# Shaping a minibinder for a Leptospira Sce7726 family protein

The target is a Sce7726 family protein from Leptospira, possibly a single domain of it.

Target sequence: MVLNDANIRPKLKSYLNTKFKSNLKIVEELSIHNGNAIADLVSIDKSLHCYEIKGETDNISRISIQGPFYDSTFSYLTLVTTNKHLKNAIKKTPPHWGIIEVLKIKGKIKFTHHRKAKLNLDIKIEKALLTLWKLELQNIYKGLYKKTPKKNLNRLQLIDLICKKATVNRLKNLIAISLFNRQFFR

Starting binder: MKFDPKKVMDAYISIIGTEEADDEEEKKAKKAIAKEKLKILLKILEEMKDSNTAKFNASFVRDAIKELEE

The two are predicted to dock like this:
Amino acid sequence: MVLNDANIRPKLKSYLNTKFKSNLKIVEELSIHNGNAIADLVSIDKSLHCYEIKGETDNISRISIQGPFYDSTFSYLTLVTTNKHLKNAIKKTPPHWGIIEVLKIKGKIKFTHHRKAKLNLDIKIEKALLTLWKLELQNIYKGLYKKTPKKNLNRLQLIDLICKKATVNRLKNLIAISLFNRQFFR
Amino acid sequence: MKFDPKKVMDAYISIIGTEEADDEEEKKAKKAIAKEKLKILLKILEEMKDSNTAKFNASFVRDAIKELEE
Repeated sequence: MVLNDANIRPKLKSYLNTKFKSNLKIVEELSIHNGNAIADLVSIDKSLHCYEIKGETDNISRISIQGPFYDSTFSYLTLVTTNKHLKNAIKKTPPHWGIIEVLKIKGKIKFTHHRKAKLNLDIKIEKALLTLWKLELQNIYKGLYKKTPKKNLNRLQLIDLICKKATVNRLKNLIAISLFNRQFFR
Repeated sequence: MKFDPKKVMDAYISIIGTEEADDEEEKKAKKAIAKEKLKILLKILEEMKDSNTAKFNASFVRDAIKELEE
């Protein structure tokens, strides 16, 4: 059995749900940065944690292109990869990225933390807010300004106004609340 | 009991209003209002059974209340 995305992803979801039992929601294929990148798995609690999967046959070098988009958006980032890619994963990811090694031991997939994720100080809150739908941004605006936004405001204009009324840490929390509860807004 | 994510958002945003107050008495008043809203919301969430959504939002609301008490 090849350790590819299809084989790793279900086991990673199970591992994360078991390890972090409470208050966690995992979403797959989250579009970020206005559609410029798609995150494989995102765990949502008070912080957003992106898990990017690079399996045995994947090209690890693409992480250098994808990484800046993820760094703009998530509070924590972890690369999940195999032993073949481990040295390159350490070299090609910033030190604040976590690294989980996927192992196959006696036919079972196991996860070992090679490097613990640290808080991402490179987040760009304006870019992180691009993860939200226009309706979600309008709802945040409405709460902050106590009035309905004009219909002709686009997402970038809403984000600019929102950033004037709340700190980065408060906006990270509003993003998490919006994403966790997203299924109830439609 | 109906879950309403807009109430969670509104309650959390009320915390932000306390950060905008310059006057200490106004700040105390805004904190009291925000805490009251969060406590009411917490009771509603704790009466909901076993949903991951209820647990996430309740945990978030509890931490927000604790922050206001500091």

All structures and binding effects here are computed predictions, not laboratory measurements.

## Step 1: K39R and T53H

How would you characterise the impact of the binder changes K39R and T53H on the bound state?

Result: It is predicted to be destabilised, so the starting binder remains the working design. In helix 3, T53 rests against target F184, whereas the larger histidine meets target F180 and hydrogen-bonds to its backbone. Binder F56 also loses target N23. Position 39, in helix 2, makes no lasting contact either way.

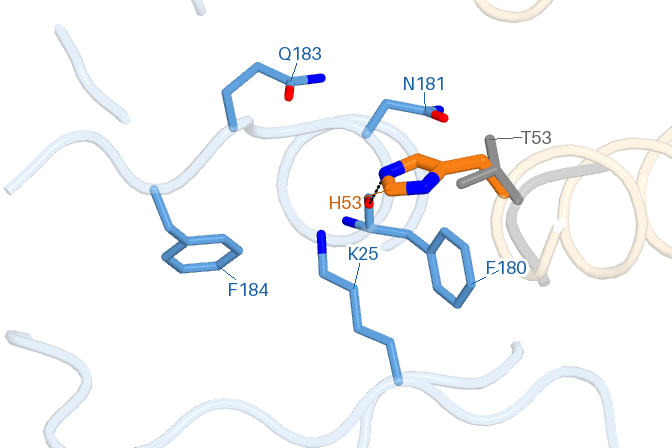
T53H beside target F180 and F184, with the old side chain gray, the new one orange and target residues blue. Dashes in these pictures mark polar contacts in a single prediction; the discussion ignores those that don't recur across predictions.

## Step 2: M9L and I15F

Should M9L with I15F be considered a gain-of-binding variant?

Result: Yes, a large gain is predicted, and both changes enter the working design. In helix 1, L9 keeps methionine's contact with target I140 and adds N139, leaving L174, I177 and S178. F15 lies against target R170, which isoleucine only grazed. An aromatic face suits arginine's flat charged group, though either change could be responsible.

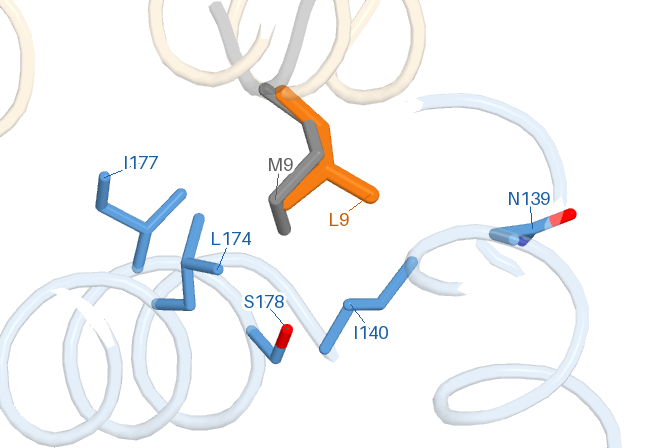
M9L among target N139, I140, L174, I177 and S178.

## Step 3: P5D and S59R

Are P5D and S59R worth making?

Result: Probably not; predicted binding falls sharply. P5, in helix 1, nestles against target N181, F184 and F185, but aspartate keeps only N181. In helix 3, R59 gains a salt bridge to target D45, which apparently cannot make up for the lost nonpolar contact.

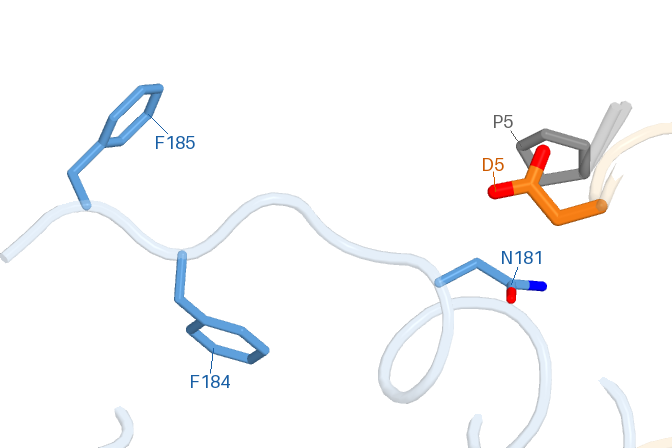
P5D near target N181, F184 and F185.

## Step 4: F15I and F60W

What do F15I and F60W do to the bound state?

Result: The prediction is strong destabilisation. Back as isoleucine, binder position 15 hardly reaches target R170. In helix 3, F60 spans target K46, N173 and I177, while tryptophan retains only I177, perhaps because its larger ring fits poorly.

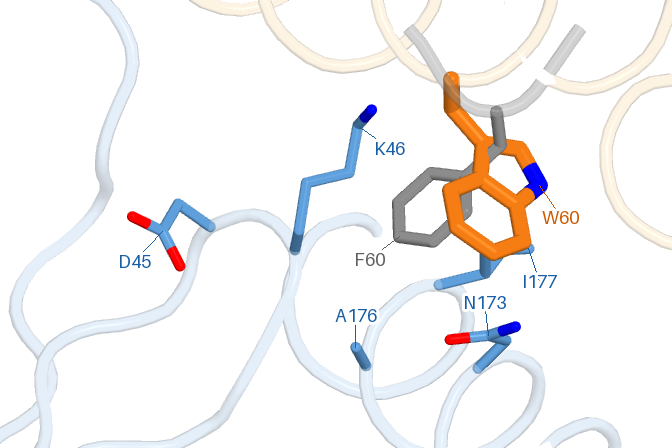
F60W with target K46, N173 and I177.

## Step 5: F3L and F60V

Does F3L with F60V count as a gain in binding?

Result: No, a large loss is expected. Binder F3, in the opening loop, touches target F184; leucine finds no stable partner. V60 keeps target I177 but loses K46 and N173. Both replacements are hydrophobic, which suggests that size and shape matter too.

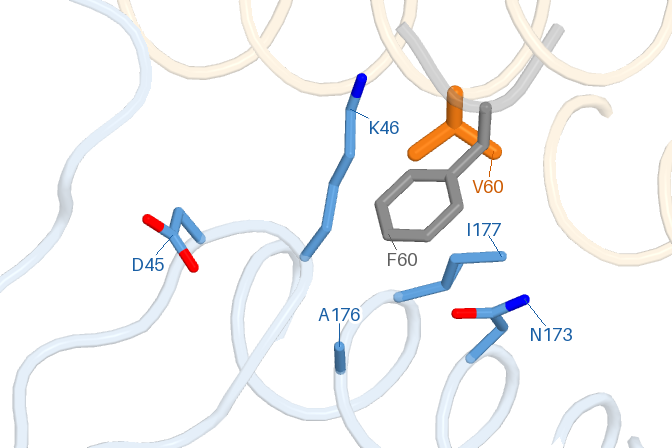
F60V with target K46, N173 and I177.

## Step 6: T53K and F60Y

Suppose we consider T53K and F60Y. Worth it?

Result: Probably not; computed binding drops steeply. K53 still meets target F180. Y60 keeps target N173 and I177 and trades packing against K46 for hydrogen bonds to the D45 and K46 backbone. These contacts do not readily explain so large a loss.

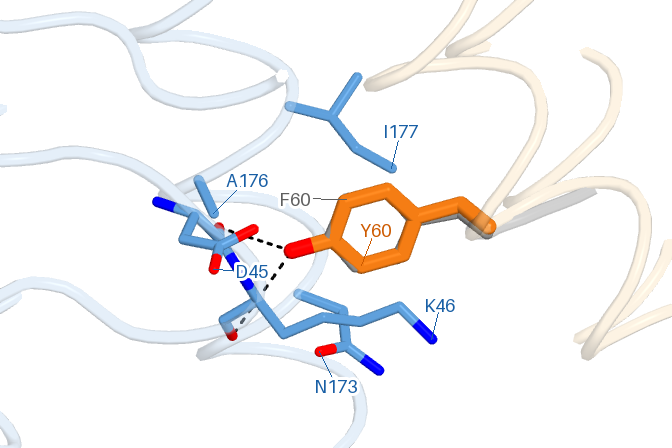
F60Y beside target D45, K46, N173 and I177.

## Step 7: Y12W and N52Y

How does the bound state respond to Y12W and N52Y?

Result: It is modelled as much less stable. In helix 1, W12 still covers target N173, L174 and I177 but lacks tyrosine's hydrogen bond to N173. In helix 3, Y52 reaches target F180 but gives up asparagine's hydrogen bonds to the N23 and L24 backbone. Bulk seems a poor substitute for well-placed polar groups.

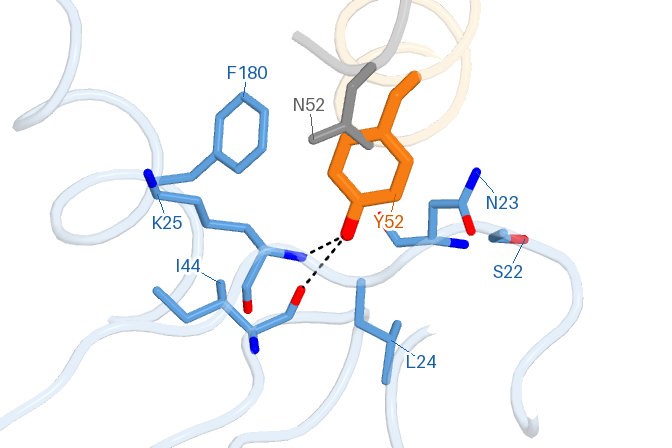
N52Y near target N23, L24 and F180.

## Step 8: F3L and F15S

Is F3L with F15S a gain-of-binding variant?

Result: No, predicted binding is far weaker. The changes remove the binder rings that meet target F184 and R170. The variant cannot be placed reliably on the target, so its contacts are unknown.

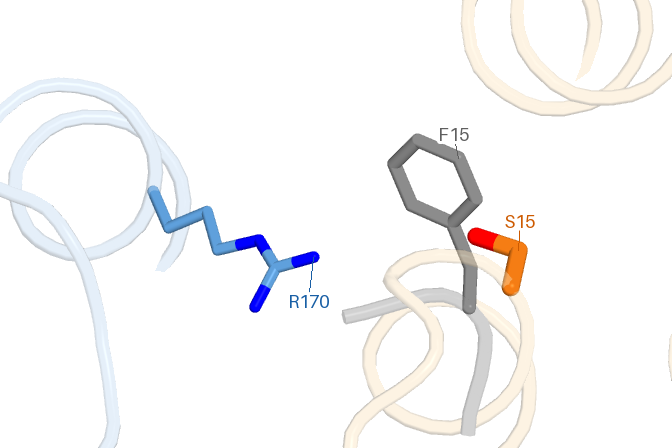
F15S with target R170.

## Step 9: F3H and N52S

Would F3H and N52S be worthwhile?

Result: Probably not; binding is expected to fall a long way. The more polar H3 loses target F184, as does nearby binder P5. S52 loses the hydrogen bonds to the target backbone at N23 and L24, possibly because serine is too short.

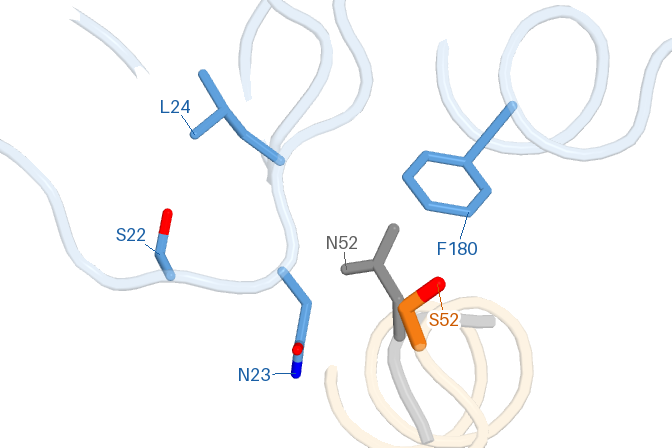
N52S near target S22, N23, L24 and F180.

## Step 10: K55E and F56D

How would you describe the effect of K55E and F56D on the complex?

Result: Severe destabilisation is predicted, and no dependable bound arrangement emerges. In helix 3, K55 only skims target S22 and N23, but F56 sits among I44, D45, A176, I177 and F180. Aspartate would put a negative charge in that largely nonpolar patch, beside an acidic residue, a likely mismatch.

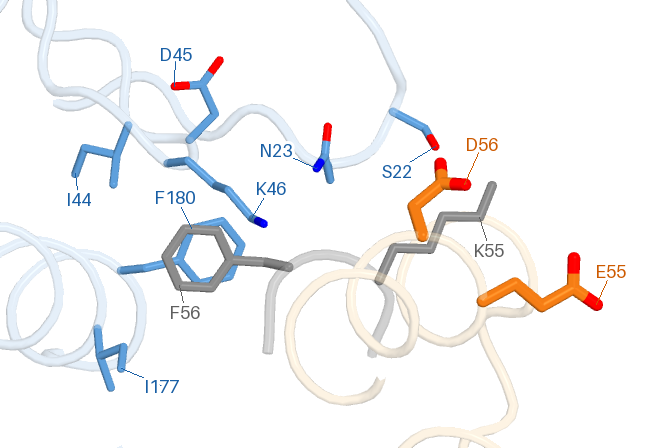
F56D and K55E laid onto the working design's pose, near target N23, I44, D45, I177 and F180.

## Step 11: K55T and E67Y

Should we expect K55T with E67Y to gain binding?

Result: No, predicted binding is about the same, and neither change is kept. In helix 3, T55 settles against target N23, while Y67 abandons glutamate's salt bridge to target R170. That bridge may be dispensable, or new contacts, including binder Y12 with target R170, may offset its loss.

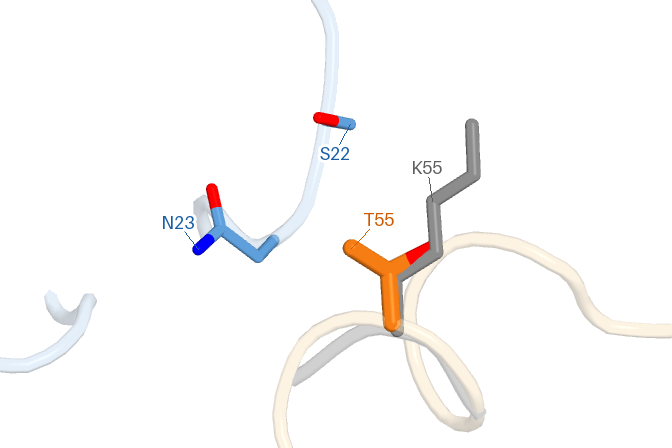
K55T beside target S22 and N23.

## Step 12: I13W and F56M

What about I13W and F56M: are they worth adopting?

Result: Probably not; a large drop in binding is predicted, with no trustworthy model of the complex. I13, in helix 1, fits against target I140, G143, L144 and L174. Tryptophan may crowd that surface, and flexible methionine may replace the binder's F56 ring poorly.

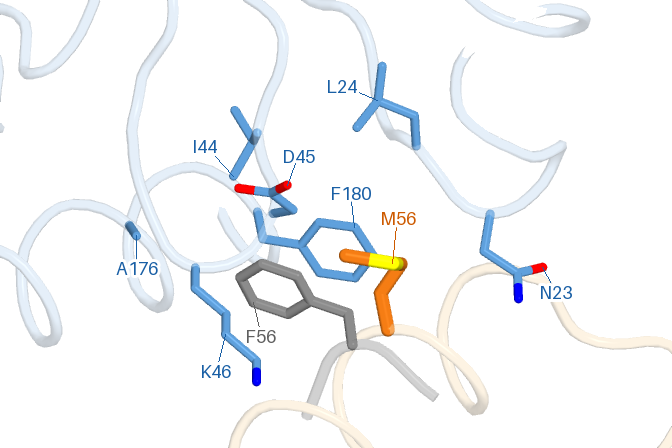
F56M among target I44, D45, A176 and F180.

## Step 13: F15I and D50N

What impact do F15I and D50N have on the bound state?

Result: It is computed to be greatly destabilised. I15 loses the ring's contact with target R170. Binder Y12 also loses its hydrogen bond to target N173, and binder E20 its salt bridge to target K165. Binder loop position 50 has no persistent contact either way, making F15I the likelier, though unproven, cause.

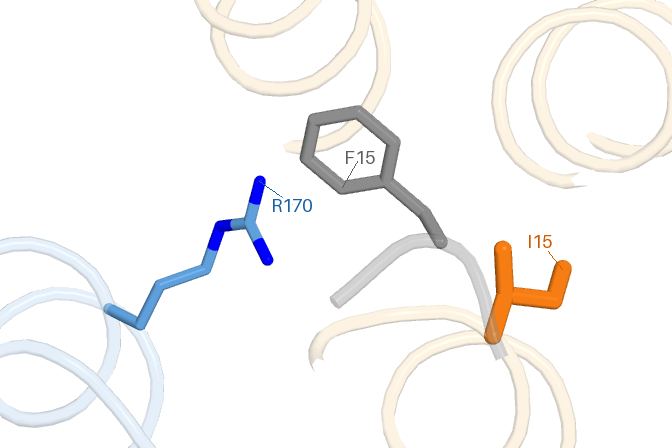
F15I with target R170.

## Step 14: K6L and G17H

Would you call K6L with G17H a gain-of-binding variant?

Result: Yes, it is predicted to gain binding, and both helix 1 changes join the working design. L6 keeps target F185 and adds N139. Where glycine made no sustained contact, H17 hydrogen-bonds to the backbone of target G143 and leans on L144 and K146. The wider footprint plausibly explains the gain.

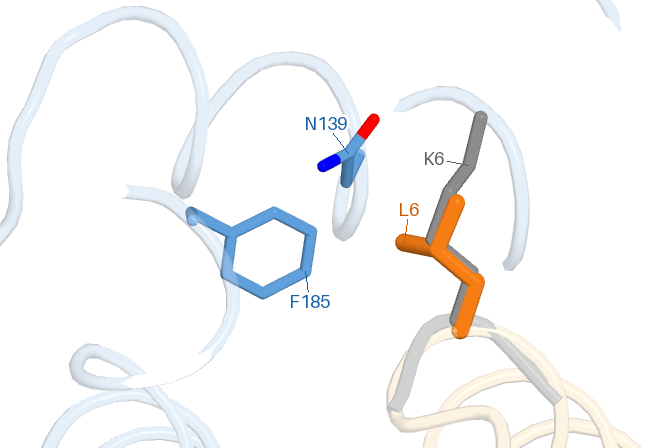
K6L beside target N139 and F185.

## Step 15: D10N and T53H

Is it worth introducing D10N and T53H?

Result: Probably not; modelled binding falls heavily. In helix 1, N10 just brushes target G143, where aspartate had no regular partner. H53 keeps target F180 and F184 and adds a hydrogen bond to Q183, while binder K55 loses target N23. These modest shifts leave the size of the loss unexplained.

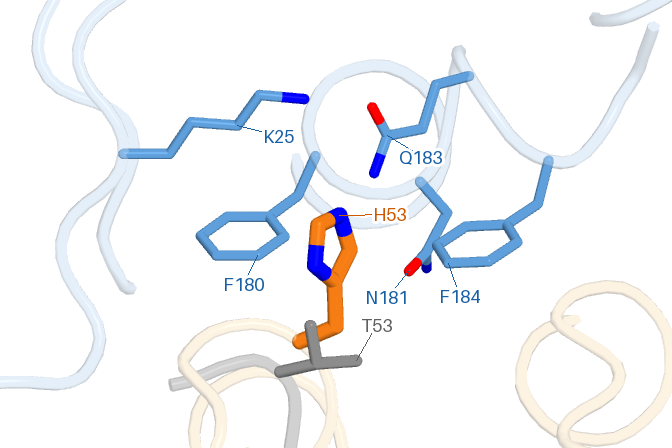
T53H near target F180, Q183 and F184.

## The resulting design

The best design carries K6L, M9L, I15F and G17H. It is predicted to bind far better than the start, with a confidently modelled interface.

Final binder: MKFDPLKVLDAYISFIHTEEADDEEEKKAKKAIAKEKLKILLKILEEMKDSNTAKFNASFVRDAIKELEE

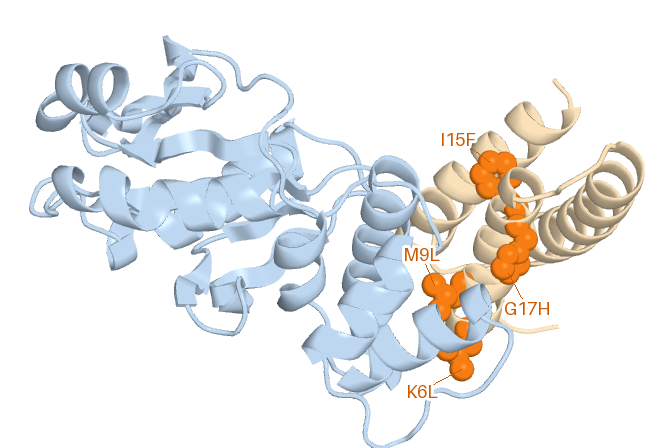
The final complex, with the target pale blue, the binder pale orange and side chains that differ from the start as orange spheres.

## What does this target want from a binder?

The predictions favor a closely fitted hydrophobic face. Binder F3 and P5 cover the area around target F184, binder I13 meets target L144 and L174, and binder F56 and F60 gather around target I177. They also favor leucines at binder positions 6 and 9, phenylalanine at 15 against target R170, and histidine at 17 near target G143, although these arrived in pairs and cannot be credited separately.

The favored polar contacts are hydrogen bonds from binder Y12 to target N173 and from binder N52 to the target backbone around N23. Binder E19, E20 and D63 supply negative charges opposite target R170, K165 and K46, though they were never varied.

With the same caution about paired changes, the predictions argue against replacing the interface phenylalanines, even with other rings, putting aspartate at binder position 5 or 56, or exchanging binder T53 for histidine or lysine. An added hydrogen bond or salt bridge does not ensure better predicted binding; the favored designs extend the interface while preserving its aromatic core.